Q: An arginine on the target hydrogen-bonds to the backbone of a binder loop, beside a helical surface rich in leucine and alanine. The target is an HNH endonuclease from Actinomycetota, possibly just one domain, and the minibinder has 86 residues.

Target: MEEVFSPMSDVSTAEVAELFALLGEEPAAIRALADALATLQAIQTAKQRLSVLPSTVLRAGLRERAEVLRP

Starting binder: SSNAKYIMMDRIEEIITELAKENVNLPTEELAMKILDSVIDFVEEEDPEPFNPDDYSPEELELGRSVADEIFDIIINTIKIVKRAQ

Predicted structure:
Amino acid sequence: MEEVFSPMSDVSTAEVAELFALLGEEPAAIRALADALATLQAIQTAKQRLSVLPSTVLRAGLRERAEVLRP
Amino acid sequence: SSNAKYIMMDRIEEIITELAKENVNLPTEELAMKILDSVIDFVEEEDPEPFNPDDYSPEELELGRSVADEIFDIIINTIKIVKRAQ
Repeated sequence: MEEVFSPMSDVSTAEVAELFALLGEEPAAIRALADALATLQAIQTAKQRLSVLPSTVLRAGLRERAEVLRP
Repeated sequence: SSNAKYIMMDRIEEIITELAKENVNLPTEELAMKILDSVIDFVEEEDPEPFNPDDYSPEELELGRSVADEIFDIIINTIKIVKRAQ
């Protein structure tokens, strides 16, 4: 399925829509696909933003998040 | 801007995936904290420079929080994917 998400492949929007319709009969499969897509989107966003962010500021943000989550 | 930050993010992704697989039986909250702590340690090893918020604009500080939130989302979603594959 690597070719399904390649912008240079022959996979069309209609083919993607048909795949999602087929998965609509399988709620667990839809959730798995949604989780994977959300993960890929977050990775791409993080890579782009990280390219202009000082590492010390990232570390501070991560520590702040960790403090909020600790009891 | 350089590819060093893309390489850093690739390493972070590897840390997340490896720890999620190695510790798949831990409760999700415990596993997420373990992974987050390991990612923090990695970033500090790569750049141990002291953090002084006065050196940065509010926009940079907000971006840091936003990217941290994105990384945490990656942690949570990766845990879900790995546990589901069990």

How are substitutions in the binder judged?

A: Each is compared with the best design so far and kept only if it improves on it. All structures and outcomes here are computed, with no affinity measured.

Q: The first step is L63Y, where the binder's third helix rests on target R49 and L53. Good idea or bad idea for binding?

A: Neither, really. Predicted binding holds steady. The tyrosine lies against target R49 and V52 and hydrogen-bonds to the R49 backbone, perhaps offsetting the lost L53 contact.

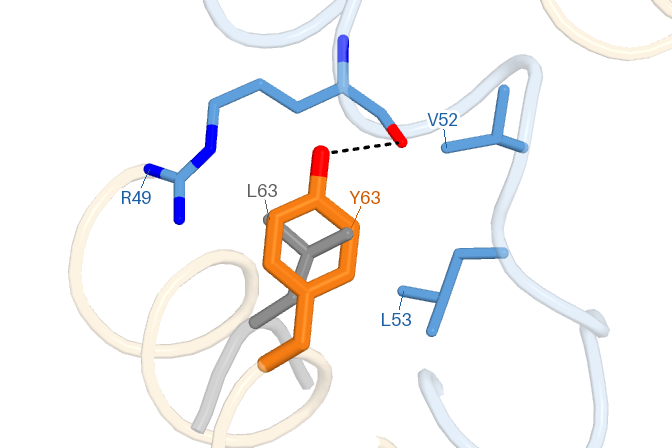
L63Y near target R49, V52 and L53, with the old side chain gray, the new one orange and target residues blue. The close-ups each come from a single predicted structure, whose polar contacts are dashed; the discussion ignores those that don't recur across predictions.

Q: Binder A68 sits against target G61 and L62. Does A68F give the target a stronger partner?

A: No, a far weaker one is predicted. The ring lies on target R65 and L69 instead, and binder L36 loses target L62. The snug spot by the glycine probably needs something small.

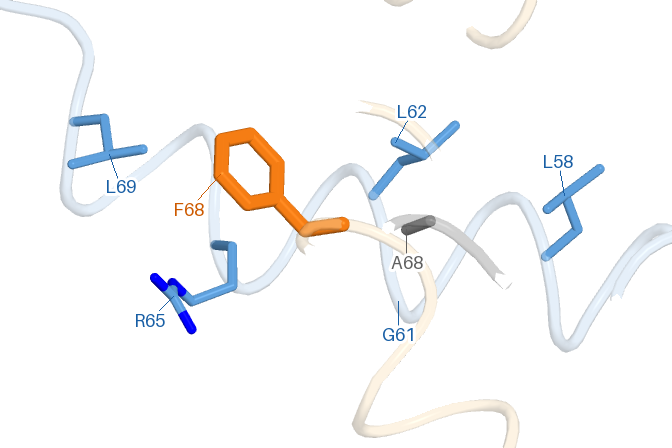
A68F with target G61, L62, R65 and L69.

Q: Binder L61 only grazes target V57. Is L61F likely to make the binder stickier?

A: No, it is predicted to be much less sticky. Phenylalanine also just grazes that valine, so the contacts don't explain the drop.

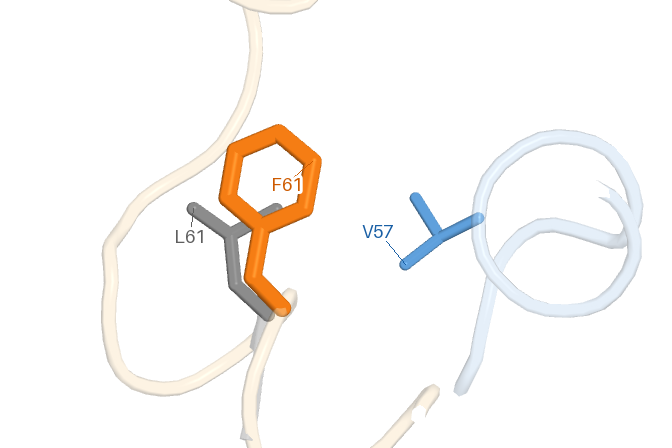
L61F beside target V57.

Q: Binder E70 touches target T45 and forms a salt bridge with R49. How does E70A affect the bound state?

A: The modelled bound state is essentially unaltered. The alanine and binder V67 both pick up target A46, which may compensate for the salt bridge.

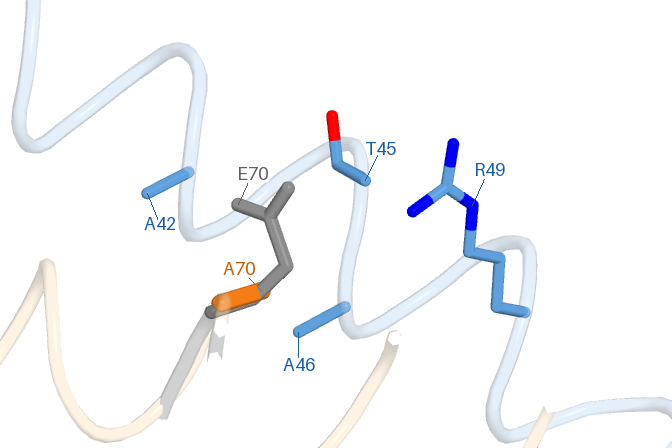
E70A with target T45, A46 and R49.

Q: Binder E60 brushes target L53 and V57. Is E60N a good idea or a bad one?

A: Neither, as predicted affinity hardly moves. Asparagine makes the same faint contacts, suggesting the charge matters little.

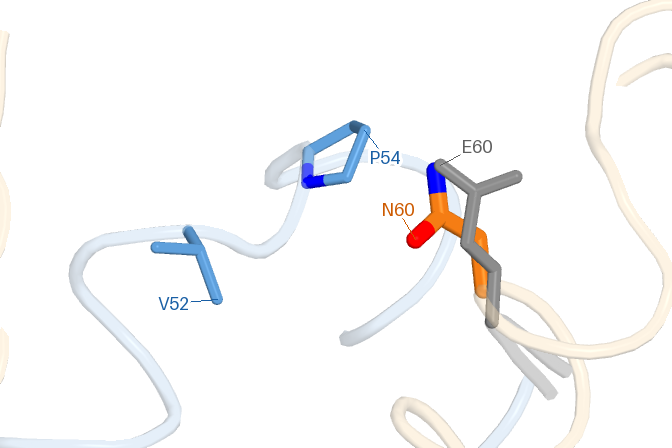
E60N near target V52 and P54.

Q: Binder K5 lies on target L50 and S51 and hydrogen-bonds to the L53 backbone. Binder E49 touches target T56, and its backbone bonds to R59. Do K5V and E49K together make a stronger partner?

A: No, a weaker one in the prediction. Valine keeps the packing but loses the hydrogen bond. The new lysine keeps the glutamate's contacts but brings positive charge near target R59. Either could be responsible.

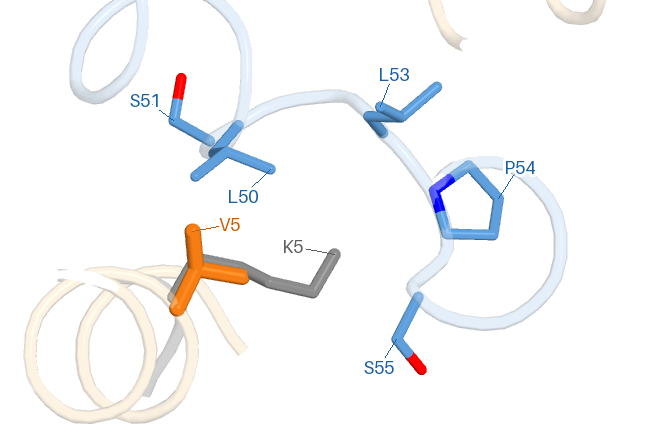
K5V with target L50, S51 and L53.

Q: Binder M33, in the second helix, covers target A66, L69 and R70. Is M33V likely to be stickier?

A: No, stickiness is expected to be unchanged. Valine reaches only target L69, so methionine's extra reach apparently adds little.

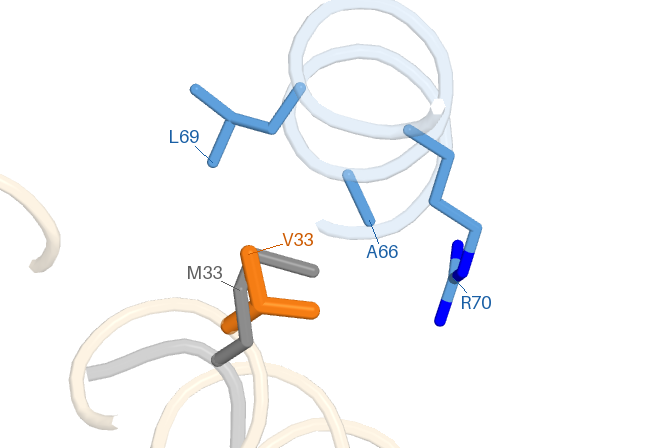
M33V with target A66, L69 and R70.

Q: Binder I40 packs against target L62 and R63, while binder L61 skims target V57. What do I40V and L61E do to the bound state?

A: It is strongly destabilised in the model, though both residues keep their partners. Valine may fill the space less well, but two poor results involving position 61 also raise the possibility that its leucine supports the binder's own fold.

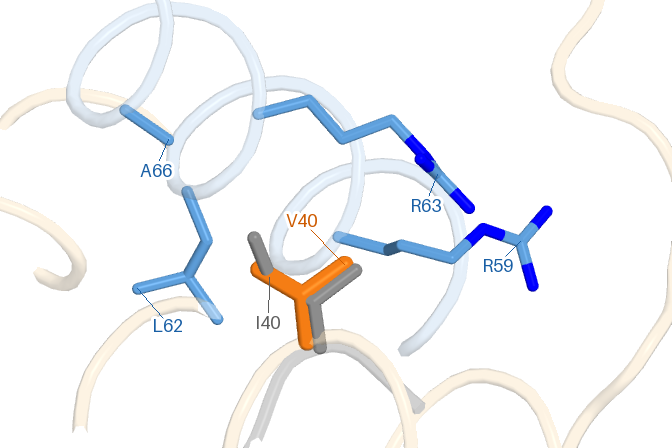
I40V with target R59, L62, R63 and A66.

Q: Binder I71 nestles against target L58 and L62. I71A: good idea or bad?

A: Bad idea; predicted binding drops sharply. Alanine scarcely reaches target L62 and misses L58, probably leaving a hole in the hydrophobic centre of the interface.

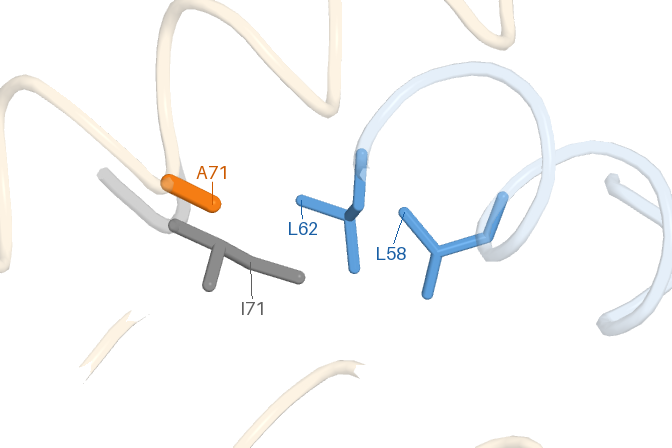
I71A with target L58 and L62.

Q: Binder I74 rests on target A42 and I43. Does I74D make a stronger partner?

A: No, a much weaker one is expected. Aspartate retains only target I43, and burying a carboxylate against nonpolar side chains likely costs it water with nothing in return.

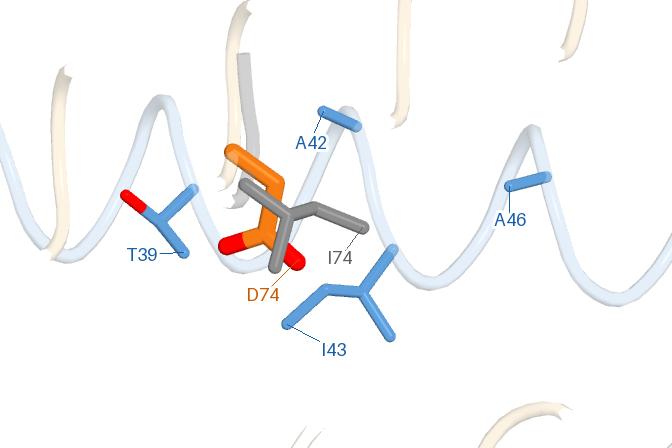
I74D with target T39, A42, I43 and A46.

Q: Binder S1 has no lasting contact with the target. Is S1N likely to add stickiness?

A: No, the prediction is about the same. Asparagine finds no steady partner either, as might be expected at a chain end.

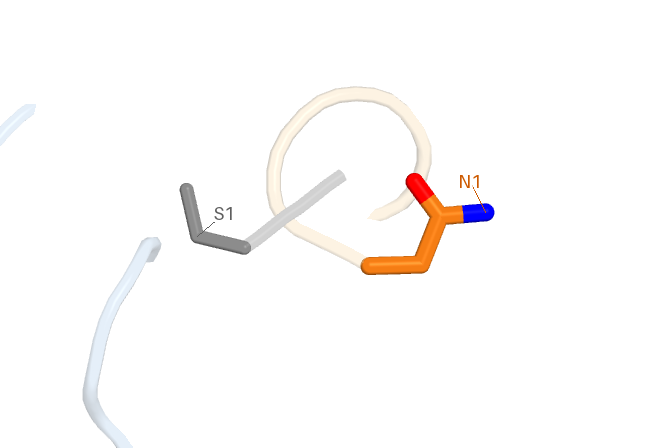
S1N, with the old binder laid onto the new pose and no target residue close enough to draw.

Q: Binder K5 meets target L50, S51 and L53, and binder D37 forms a salt bridge with target R70. What is the impact of K5G with D37E?

A: The computed bound state is about as stable as before. Glycine gives up the hydrogen bond and most of the packing, glutamate preserves the salt bridge, and binder M8, V43 and D47 gain contacts with target S55. The lysine seems dispensable, at least in this combination.

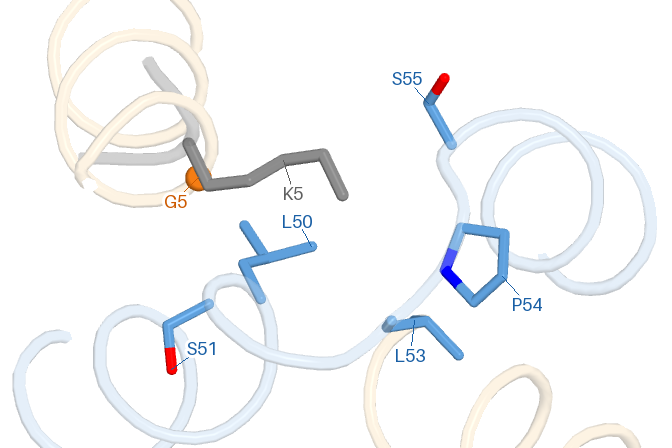
K5G with target L50, S51, L53 and S55.

Q: In the binder loop, F51 spreads over target T56, V57 and A60. Is F51T good or bad for binding?

A: Bad, with a large fall in predicted affinity. Threonine hydrogen-bonds to target R59 and the T56 backbone but loses V57. Those bonds apparently cannot replace the ring's broad nonpolar cover.

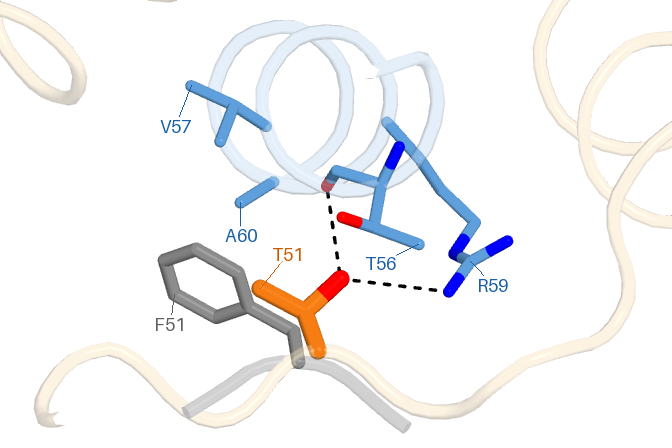
F51T with target T56, V57, R59 and A60.

Q: Binder E13, in the first helix, leans on target I43. Does E13Q give a stronger partner?

A: No, an equivalent one is predicted. Glutamine leans on the same isoleucine, so shape probably counts for more than charge here.

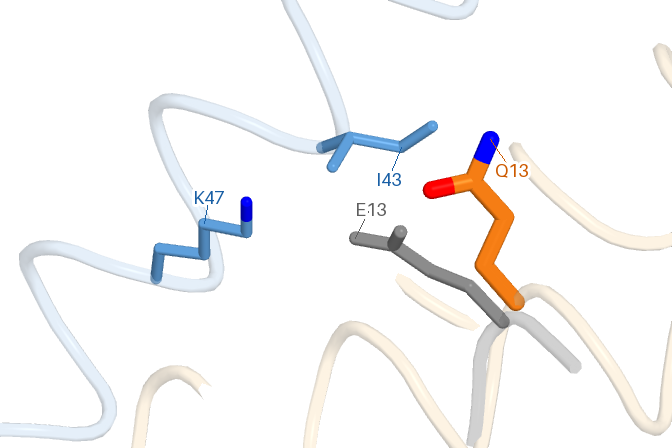
E13Q with target I43 and K47.

Q: Binder I40 contacts target L62 and R63. Binder Y56 lies on target P54 and V57 and hydrogen-bonds to T56. Are I40E and Y56D likely to make it stickier?

A: No, far less sticky in the model. The glutamate forms a salt bridge with target R63, but binder E44 loses its own. Aspartate keeps only target V57, and binder D47 loses its backbone bond to target R59. Both substitutions put charge on nonpolar patches, and their effects can't be separated.

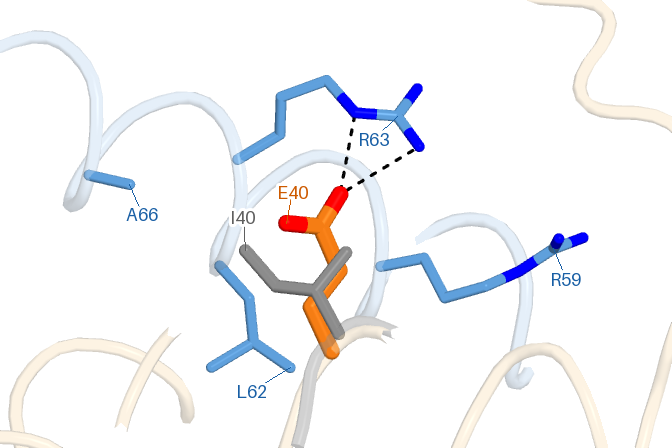
I40E with target R59, L62, R63 and A66.

Q: How does Y56W alone, at that same tyrosine over target P54, T56 and V57, affect the bound state?

A: It is predicted to be destabilised. Tryptophan touches all three but lacks the side-chain hydrogen bond to target T56, and binder F51 loses that threonine. Tyrosine's size and hydroxyl probably both suit the spot.

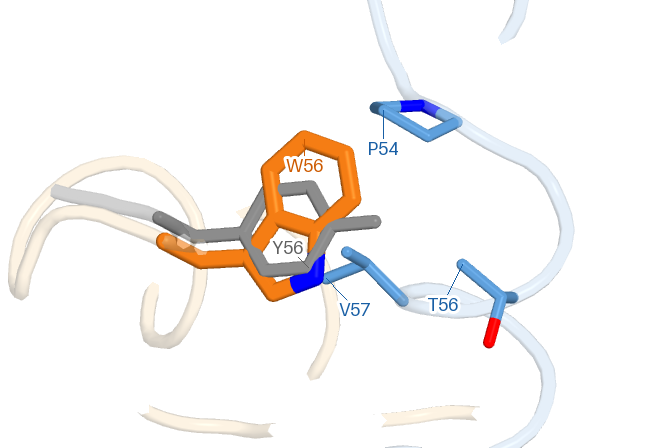
Y56W with target P54, T56 and V57.

Q: The best design so far is still the starting one. Its E44 touches target R59 and forms a salt bridge with R63, and its E60 brushes target L53 and V57. E44H with E60Q: good idea or bad?

A: Good idea; predicted affinity rises, and both are kept. The pose shifts, with histidine on target A66 and glutamine on P54. The binder's first helix gains target S55 while losing contacts with S51 and A46. The new seating may be what helps, but neither substitution can be credited alone.

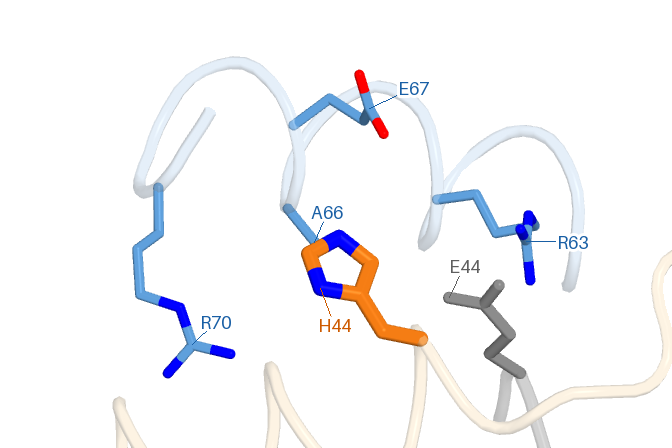
E44H near target R63, A66, E67 and R70, with the old binder laid onto the new pose.

Q: In this design, binder E70 touches target A46 and forms a salt bridge with R49. Does adding E70L make a stronger partner?

A: Yes, a stronger one is predicted, and it is kept. Leucine spans target A42, T45, A46 and R49, and another shift in pose restores the first helix's contacts with S51 and A46. Since alanine merely matched glutamate earlier, the gain plausibly comes from filling this largely nonpolar patch.

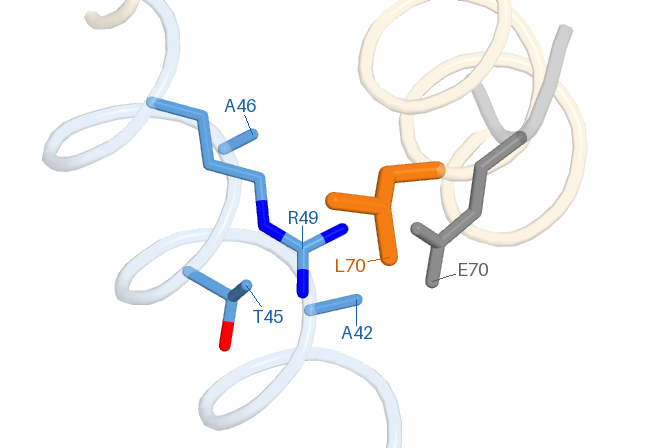
E70L with target A42, T45, A46 and R49, with the old binder laid onto the new pose.

Q: Which design is best overall?

A: The one carrying E44H, E60Q and E70L, predicted to be far better than the start. In its confidently modelled interface, binder H44 rests on target R59.

Final binder: SSNAKYIMMDRIEEIITELAKENVNLPTEELAMKILDSVIDFVHEEDPEPFNPDDYSPEQLELGRSVADLIFDIIINTIKIVKRAQ

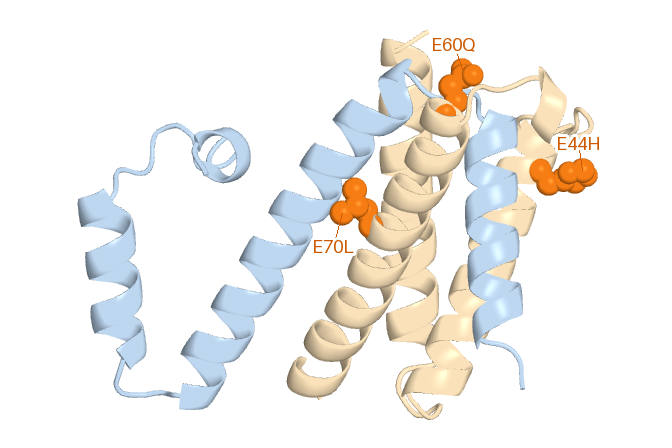
The final complex, target pale blue and binder pale orange, with side chains that differ from the start as orange spheres.

Q: What does this target want from a binder?

A: The predictions favor a nonpolar face on the binder's third helix: I71 against target L58 and L62, I74 against A42 and I43, L70 around A46, and a small A68 by G61. In the loop they favor F51 and Y56 over target T56 and V57. Binder L61 is worth keeping for unclear reasons, as is I40, although it was never changed alone. H44 and Q60 are supported only as a pair.

Binder positions 1, 13, 33 and 63 tolerate the replacements tried. The predictions argue against bulk at 68, shrinking 71, charge at 74, and trading the loop's aromatic rings for small polar side chains.